The target is the putative transcriptional regulator MerR from Planctomycetota.

Target sequence: MTPPTDDLTLDELCQDATRLLQKHGLLDAQTDGRVSDAPDARTVRYYTTMGLVDRPRIVDREARYGWRQVLQVLTIKALQHQGRPLLQIQKLLYGRSEAELESVLRGVTERPQQRRPAVKTVTVREVVLEPGLRLLVEDGFAASDADSLVARFRAAVAALSASNGGSPS

Starting minibinder sequence: MKKYYVYGYFPDRGGKENVEEIEAENEDEAIKKFIELYKEEIKELKEIYLTIYDEDNENASFFRDIEIEN

The predicted pose of the binder on its target:
Amino acid sequence: MTPPTDDLTLDELCQDATRLLQKHGLLDAQTDGRVSDAPDARTVRYYTTMGLVDRPRIVDREARYGWRQVLQVLTIKALQHQGRPLLQIQKLLYGRSEAELESVLRGVTERPQQRRPAVKTVTVREVVLEPGLRLLVEDGFAASDADSLVARFRAAVAALSASNGGSPS
Amino acid sequence: MKKYYVYGYFPDRGGKENVEEIEAENEDEAIKKFIELYKEEIKELKEIYLTIYDEDNENASFFRDIEIEN
Repeated sequence: MTPPTDDLTLDELCQDATRLLQKHGLLDAQTDGRVSDAPDARTVRYYTTMGLVDRPRIVDREARYGWRQVLQVLTIKALQHQGRPLLQIQKLLYGRSEAELESVLRGVTERPQQRRPAVKTVTVREVVLEPGLRLLVEDGFAASDADSLVARFRAAVAALSASNGGSPS
Repeated sequence: MKKYYVYGYFPDRGGKENVEEIEAENEDEAIKKFIELYKEEIKELKEIYLTIYDEDNENASFFRDIEIEN
């Protein structure tokens, strides 16, 4: 049997992954409605820069995604659903074949799982700005006033520099 | 010169990503070359989203949101 198409756009990858996550009960539609854990284009692009999802193939100067990337997104989300952090997931998925990814995913979906104890949970995206510096952004965040956000960031940086010790120089 | 693969996601273009292999001295030059190459396709956009891979350094990849100046 041939695998699913290896001819998906980024948006089609997100759509297929979302459909499959919903089918397997791995999207929590009851995440208070304020936070969606469905994969979107920005999230998948983030995963590729972190090496969590393979780079798409290049076909006629266009990026094309296939079943392997769908499996990678599904497996990442399934393991996140179990409460695993992305760094741990990266280690778990490094170098795995499609068959191994399917096996991991089957183990998550077919076993009774004790989810993490009921605590407040927030899905965040982690953006590496440079080595040693990361930005954590909650899913669903939208900066309604980007100028105000930048001004607040600048003020925070200034406050850190002025914390009663003066300049560290 | 270094070899970069630049993946450009253009909002409101049906979810396709355009990809170019670009030789450049650094990441910023590769970005400029990509933008020039696609200037007709992006001139009406407010921003584009790039993922850049440095093929001469397999451990280097970058995520850039680029505002388009009209």

Every structure and outcome described here is a computed prediction, and none has been tested in the laboratory.

The first variant changes the binder's Glu17 to Leu, and the modelled interface deteriorates sharply relative to the template, the best design so far. Glu17, in the binder's second strand, lies against the target's Leu10, Ala63 and Tyr65, pairs backbone to backbone with Ala63 and hydrogen-bonds to Tyr65. With leucine, no reliable placement on the target emerges. Its side chain cannot form hydrogen bonds, which may be part of the reason.

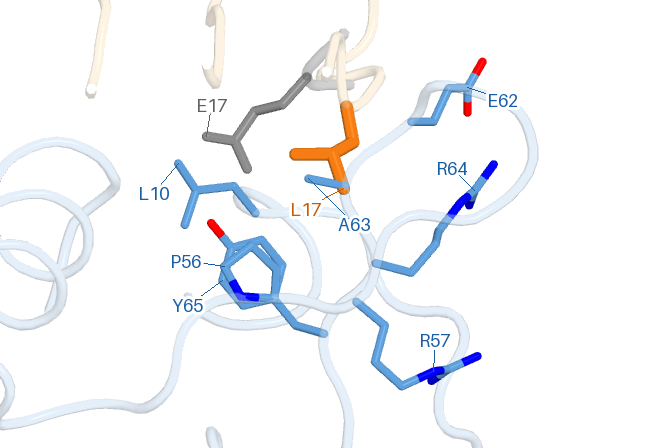
Glu17 to Leu laid onto the template's pose near the target's Leu10, Ala63 and Tyr65, with the old side chain gray, the new one orange and target residues blue. The close-ups each come from a single predicted structure, whose polar contacts are dashed; the text counts only contacts that most of the models share.

Changing Tyr7 to Trp together with Glu20 to Pro is computed to be unfavorable. Tyr7, in the first strand, rests on the target's Pro56, Ile58 and Ala63; the larger tryptophan keeps Pro56 but shifts toward Arg45, Thr48 and Arg55. Proline gives up the salt bridge from Glu20 to the target's Arg61, and it generally fits strands poorly because it lacks a backbone NH. Either edit could be responsible.

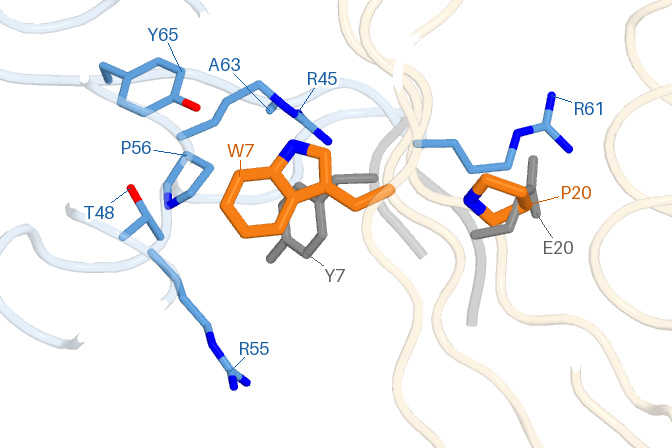
Tyr7 to Trp and Glu20 to Pro, with the target's Arg45, Thr48, Arg55, Pro56 and Arg61.

With Glu17 to Gln, predicted binding is essentially unchanged, and the template stays. Glutamine no longer leans on the target's Leu10, but preserves the backbone pairing with Ala63 and the hydrogen bond to Tyr65. This suggests that the position can do without a negative charge, provided its shape and hydrogen bonding survive.

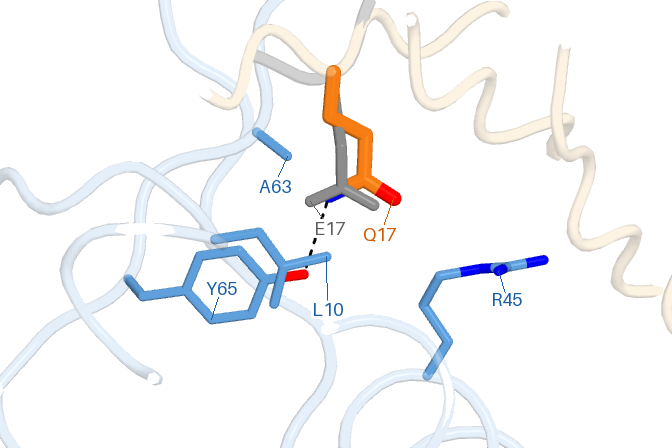
Glu17 to Gln, with the target's Leu10, Arg45, Ala63 and Tyr65.

Ser61 to Ala, in the binder's fourth strand, is predicted to stabilize the complex. Serine hydrogen-bonds to the backbone of the target's helical Thr49, whereas alanine simply sits against that residue. A hydroxyl must shed water to enter an interface, so its bond may not have repaid that cost as well as a small nonpolar contact does. Ala61 joins the template.

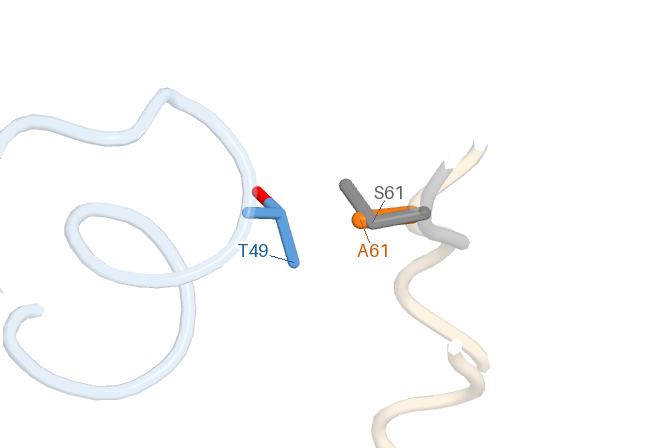
Ser61 to Ala, with the target's Thr49.

Farther along that strand, Asp65 to Trp is predicted to impair binding severely. In the template, aspartate forms a salt bridge with the target's Arg42; with tryptophan, the binder finds no dependable pose. Trading a small acid for a bulky, uncharged ring probably suits this arginine-rich helix poorly.

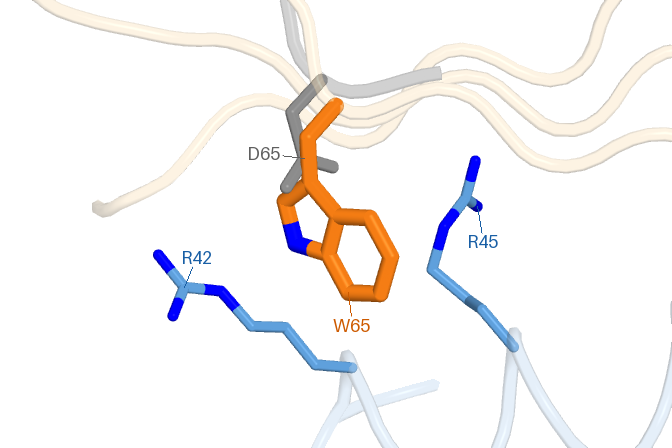
Asp65 to Trp, with the target's Arg42 and Arg45.

The next variant combines Tyr49 to Asp with Phe63 to Met, and the modelled interface improves. Tyr49, in the third strand, only lies against the target's Arg45, while aspartate forms a salt bridge with it. Phe63 touches the target's Arg42 and Arg45, and the more flexible methionine extends that contact to Tyr46 and Thr49. Charge pairing and a closer fit to the helix are both plausible gains, though their shares cannot be separated. Both edits are carried forward.

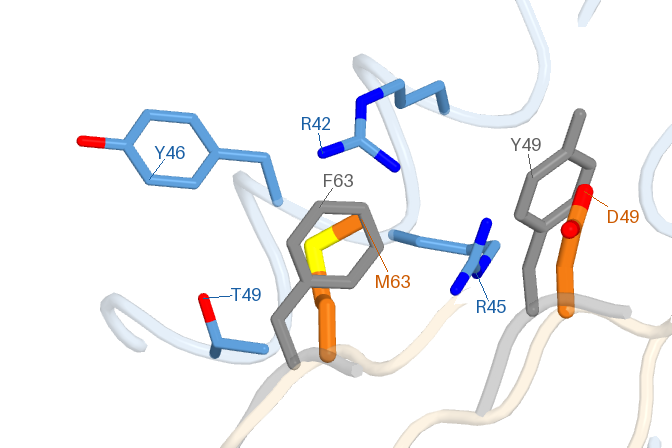
Tyr49 to Asp and Phe63 to Met, with the target's Arg42, Arg45, Tyr46 and Thr49.

Val19 to Leu is computed to be strongly unfavorable. Valine, in the second strand, nestles among the target's Ile58, Glu62 and Ala63 while its backbone pairs with Arg61. Leucine retains the pairing but packs only against Ile58, and the binder's Tyr5, Tyr7 and Glu17 also lose contacts. The site seems to have little room for a longer side chain.

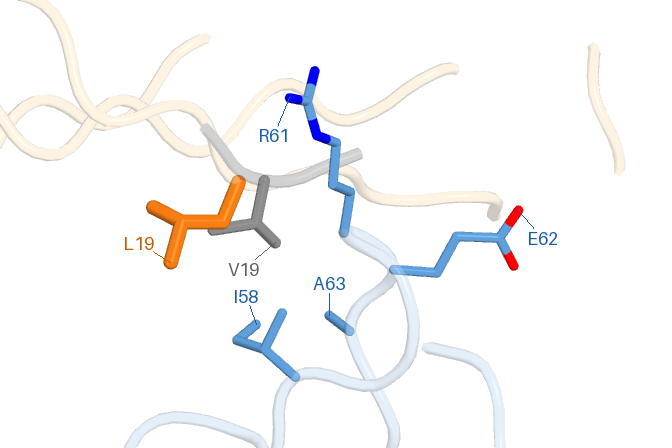
Val19 to Leu, with the target's Ile58, Arg61, Glu62 and Ala63.

Leu50 to Lys, in the third strand, is predicted to destabilize the complex substantially. The backbone of Leu50 hydrogen-bonds to the target's Arg45, which lysine hardly reaches. New contacts appear elsewhere, but the binder loses the salt bridges from Asp49 to the target's Arg45 and from Glu55 to its Arg55, along with the packing of Ala61. Leucine may help hold this strand in position.

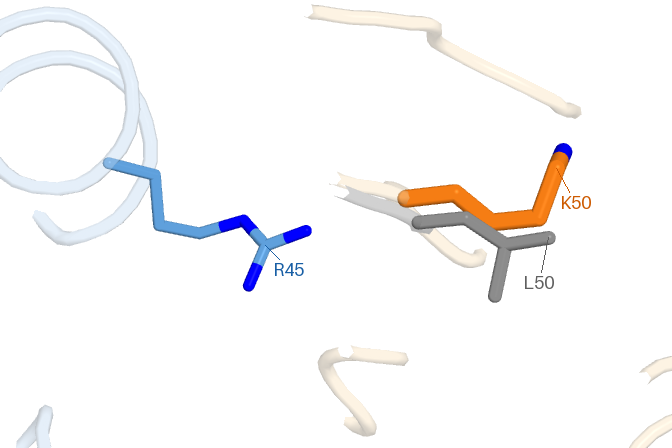
Leu50 to Lys, with the target's Arg45.

When the edit is Glu17 to Arg, the modelled interface deteriorates greatly. Glutamate's contacts with the target's Leu10, Ala63 and Tyr65 give way to an uncertain pose. Arginine can hydrogen-bond, but it is longer and brings positive charge toward a surface already rich in arginines, either of which could explain the result.

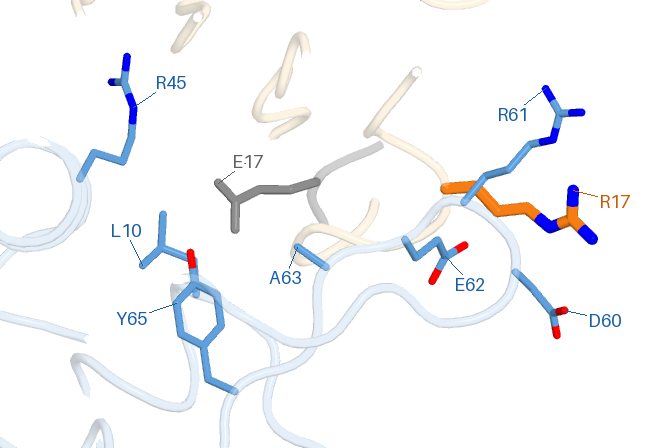
Glu17 to Arg laid onto the template's pose, with the target's Leu10, Arg45, Ala63 and Tyr65.

Together, Val19 to Ile and Met63 to Glu are predicted to impair binding considerably. Isoleucine keeps most of valine's contacts, losing the one with the target's Glu62. Glutamate merely grazes the target's Arg45, Tyr46 and Thr49, where methionine packed, and gains no salt bridge. An acid evidently does not pair with arginine just by being nearby, although the extra bulk at position 19 may share the blame.

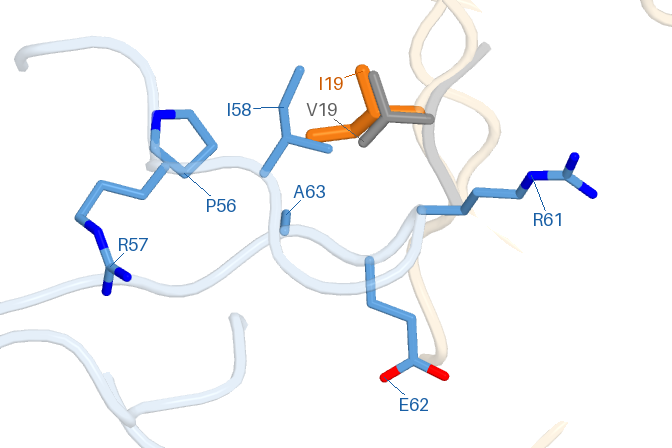
Val19 to Ile, with the target's Ile58, Arg61, Glu62 and Ala63.

Glu17 to Trp is computed to be highly unfavorable. No convincing pose remains, so the template's bonds to the target's Ala63 and Tyr65 have no clear counterpart. The broad indole ring is probably too large for the space glutamate occupies.

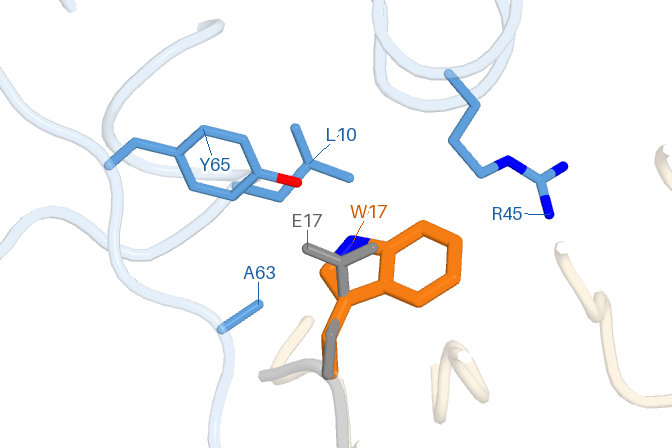
Glu17 to Trp, with the target's Leu10, Arg45, Ala63 and Tyr65.

For Glu17 to Tyr, the prediction is a heavily destabilized complex, again without a trustworthy placement. Tyrosine has a hydroxyl, but its rigid ring would probably hold that group too far out to reproduce glutamate's hydrogen bond with the target's Tyr65.

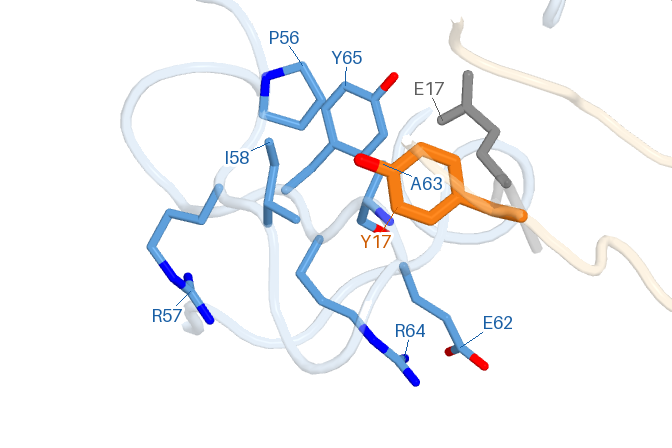
Glu17 to Tyr laid onto the template's pose, with the target's Pro56, Ile58, Ala63 and Tyr65.

Gly14 to Thr, in a binder loop, leaves the modelled interface about as good as before. Glycine only brushes the target's Thr9 and Asp11, and threonine makes no lasting contact. The position appears peripheral, and the template keeps its glycine.

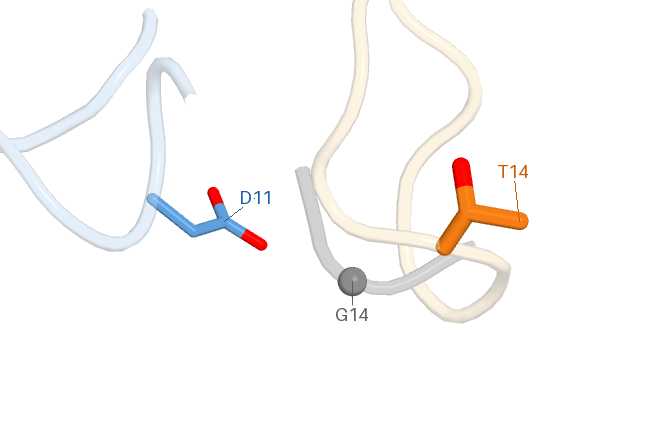
Gly14 to Thr, with the target's Asp11.

Under Leu50 to His plus Asn57 to Asp, the modelled interface deteriorates markedly. Histidine retains the backbone hydrogen bond to the target's Arg45, and loop position 57 has no stable target contact either way, so the edited residues' own contacts do not explain the result. Elsewhere, the binder gains bonds to the target's Arg42 and Arg45 but loses contacts with Thr48, Arg55 and Ile58, hinting at a shifted fit.

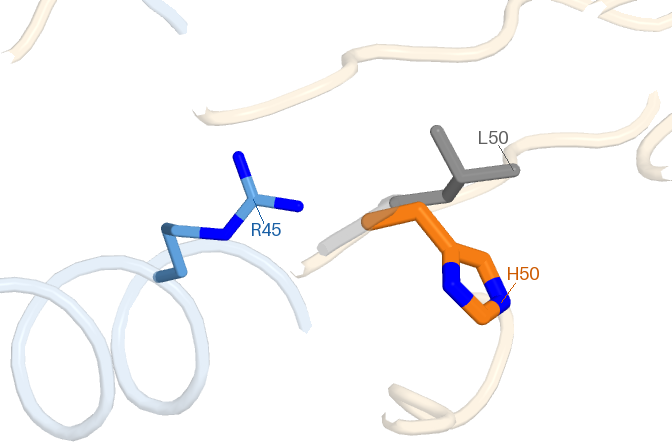
Leu50 to His, with the target's Arg45.

A variant carrying Glu17 to Lys and Glu55 to Leu is predicted to impair binding drastically. It has no well-defined pose. Lysine reverses the charge beside the target's Tyr65, while leucine removes the loop acid that paired with the target's Arg55. The earlier results at position 17 make lysine a likely cause, but the effect of leucine alone is unknown.

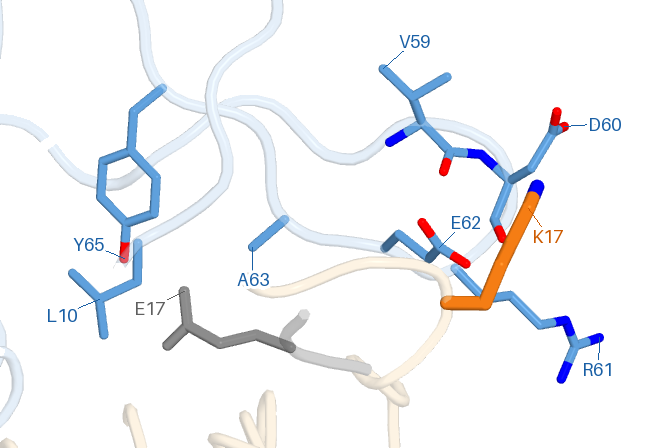
Glu17 to Lys laid onto the template's pose, with the target's Leu10, Ala63 and Tyr65.

Pairing Tyr7 to Ala with Glu17 to Phe is computed to be very unfavorable, and the binder's position becomes uncertain. Alanine removes the ring that rests on the target's Pro56 and Ala63, and phenylalanine offers no polar group to the target's Tyr65. This variant by itself cannot say which loss matters.

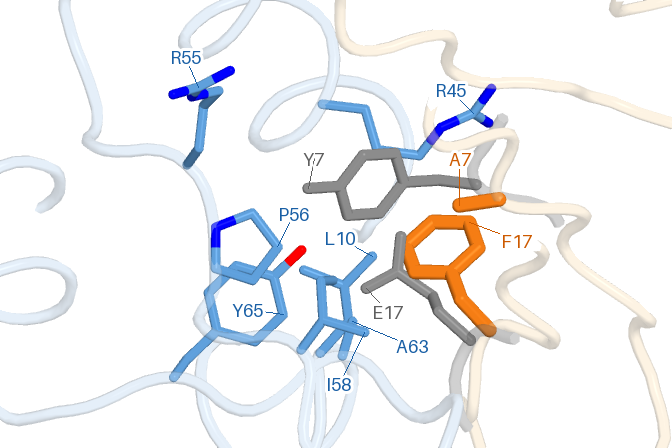
Tyr7 to Ala and Glu17 to Phe, with the target's Leu10, Pro56, Ala63 and Tyr65.

On its own, Tyr7 to Ala makes little difference to predicted binding and is not adopted. Alanine loses the packing against the target's Pro56 and Ala63. The salt bridge from the binder's Glu55 also goes, but the backbones of its Glu58 and Ala60 now hydrogen-bond to the target's Arg55, perhaps compensating. The ring thus looks dispensable, which points to Phe17 as the main problem in the preceding variant.

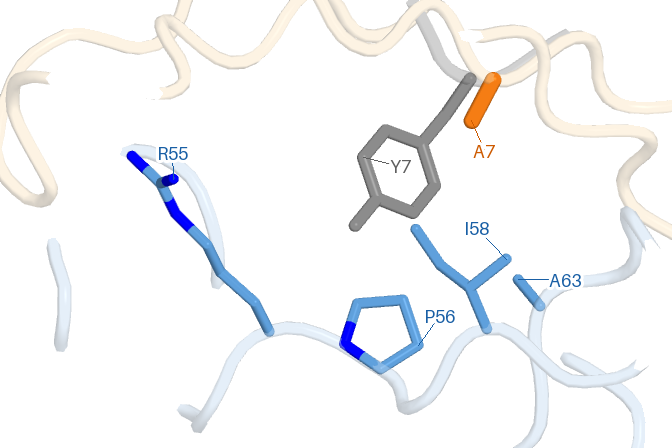
Tyr7 to Ala, with the target's Arg55, Pro56, Ile58 and Ala63.

Asn18 to Gln, in the second strand, is predicted to improve binding. Asparagine hydrogen-bonds to the backbone of the target's Arg61, whereas glutamine only skims Arg61 and Glu62. Meanwhile, the binder's neighbouring Val19 regains packing against Arg61. The gain may therefore be indirect, helped by glutamine's greater compatibility with strands, but the contacts do not settle it. Gln18 enters the template.

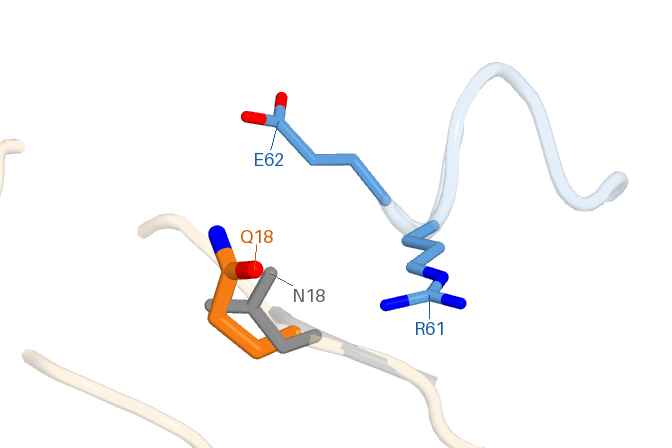
Asn18 to Gln, with the target's Arg61 and Glu62.

The best design overall carries Asn18 to Gln, Tyr49 to Asp, Ser61 to Ala and Phe63 to Met. Its interface is modelled with confidence, and it is predicted to bind far better than the starting design.

Final sequence: MKKYYVYGYFPDRGGKEQVEEIEAENEDEAIKKFIELYKEEIKELKEIDLTIYDEDNENAAFMRDIEIEN

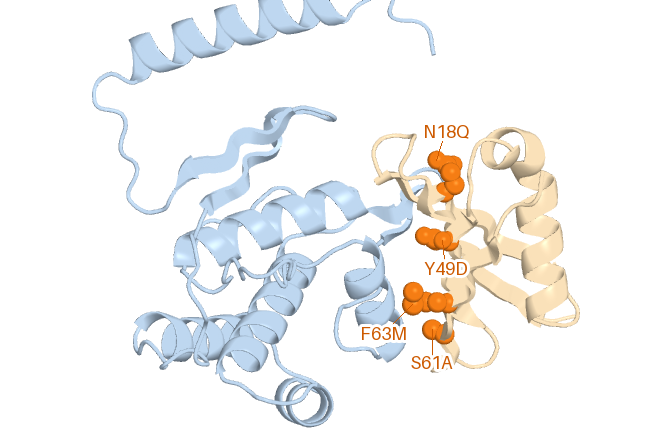
The final complex, with the target pale blue, the binder pale orange and the side chains that differ from the start as orange spheres.

Against this target, the predictions favor a binder strand that pairs with the backbone of the target's Arg61 and Ala63. On that strand, position 17 calls for glutamate or glutamine to hydrogen-bond with the target's Tyr65, position 19 for a compact valine beside Ile58, and position 18 for glutamine over asparagine. Along the target's helix from Arg42 to Thr49, they favor aspartates at binder positions 49 and 65 to meet the arginines, alanine at 61 and methionine at 63 for nonpolar packing, and leucine retained at 50. The support for Asp49 and Met63 is joint.

Around these, the binder's Tyr9 lies against the target's Leu10, Asp11 and Ala41, while Glu20 and Glu55 pair with the target's Arg61 and Arg55, though none of these was tested alone. Binder positions 7 and 14 tolerate alanine and threonine, respectively. The predictions argue against aromatic, aliphatic or positive side chains at 17, extra bulk at 19, lysine at 50 and a large ring in place of the acid at 65.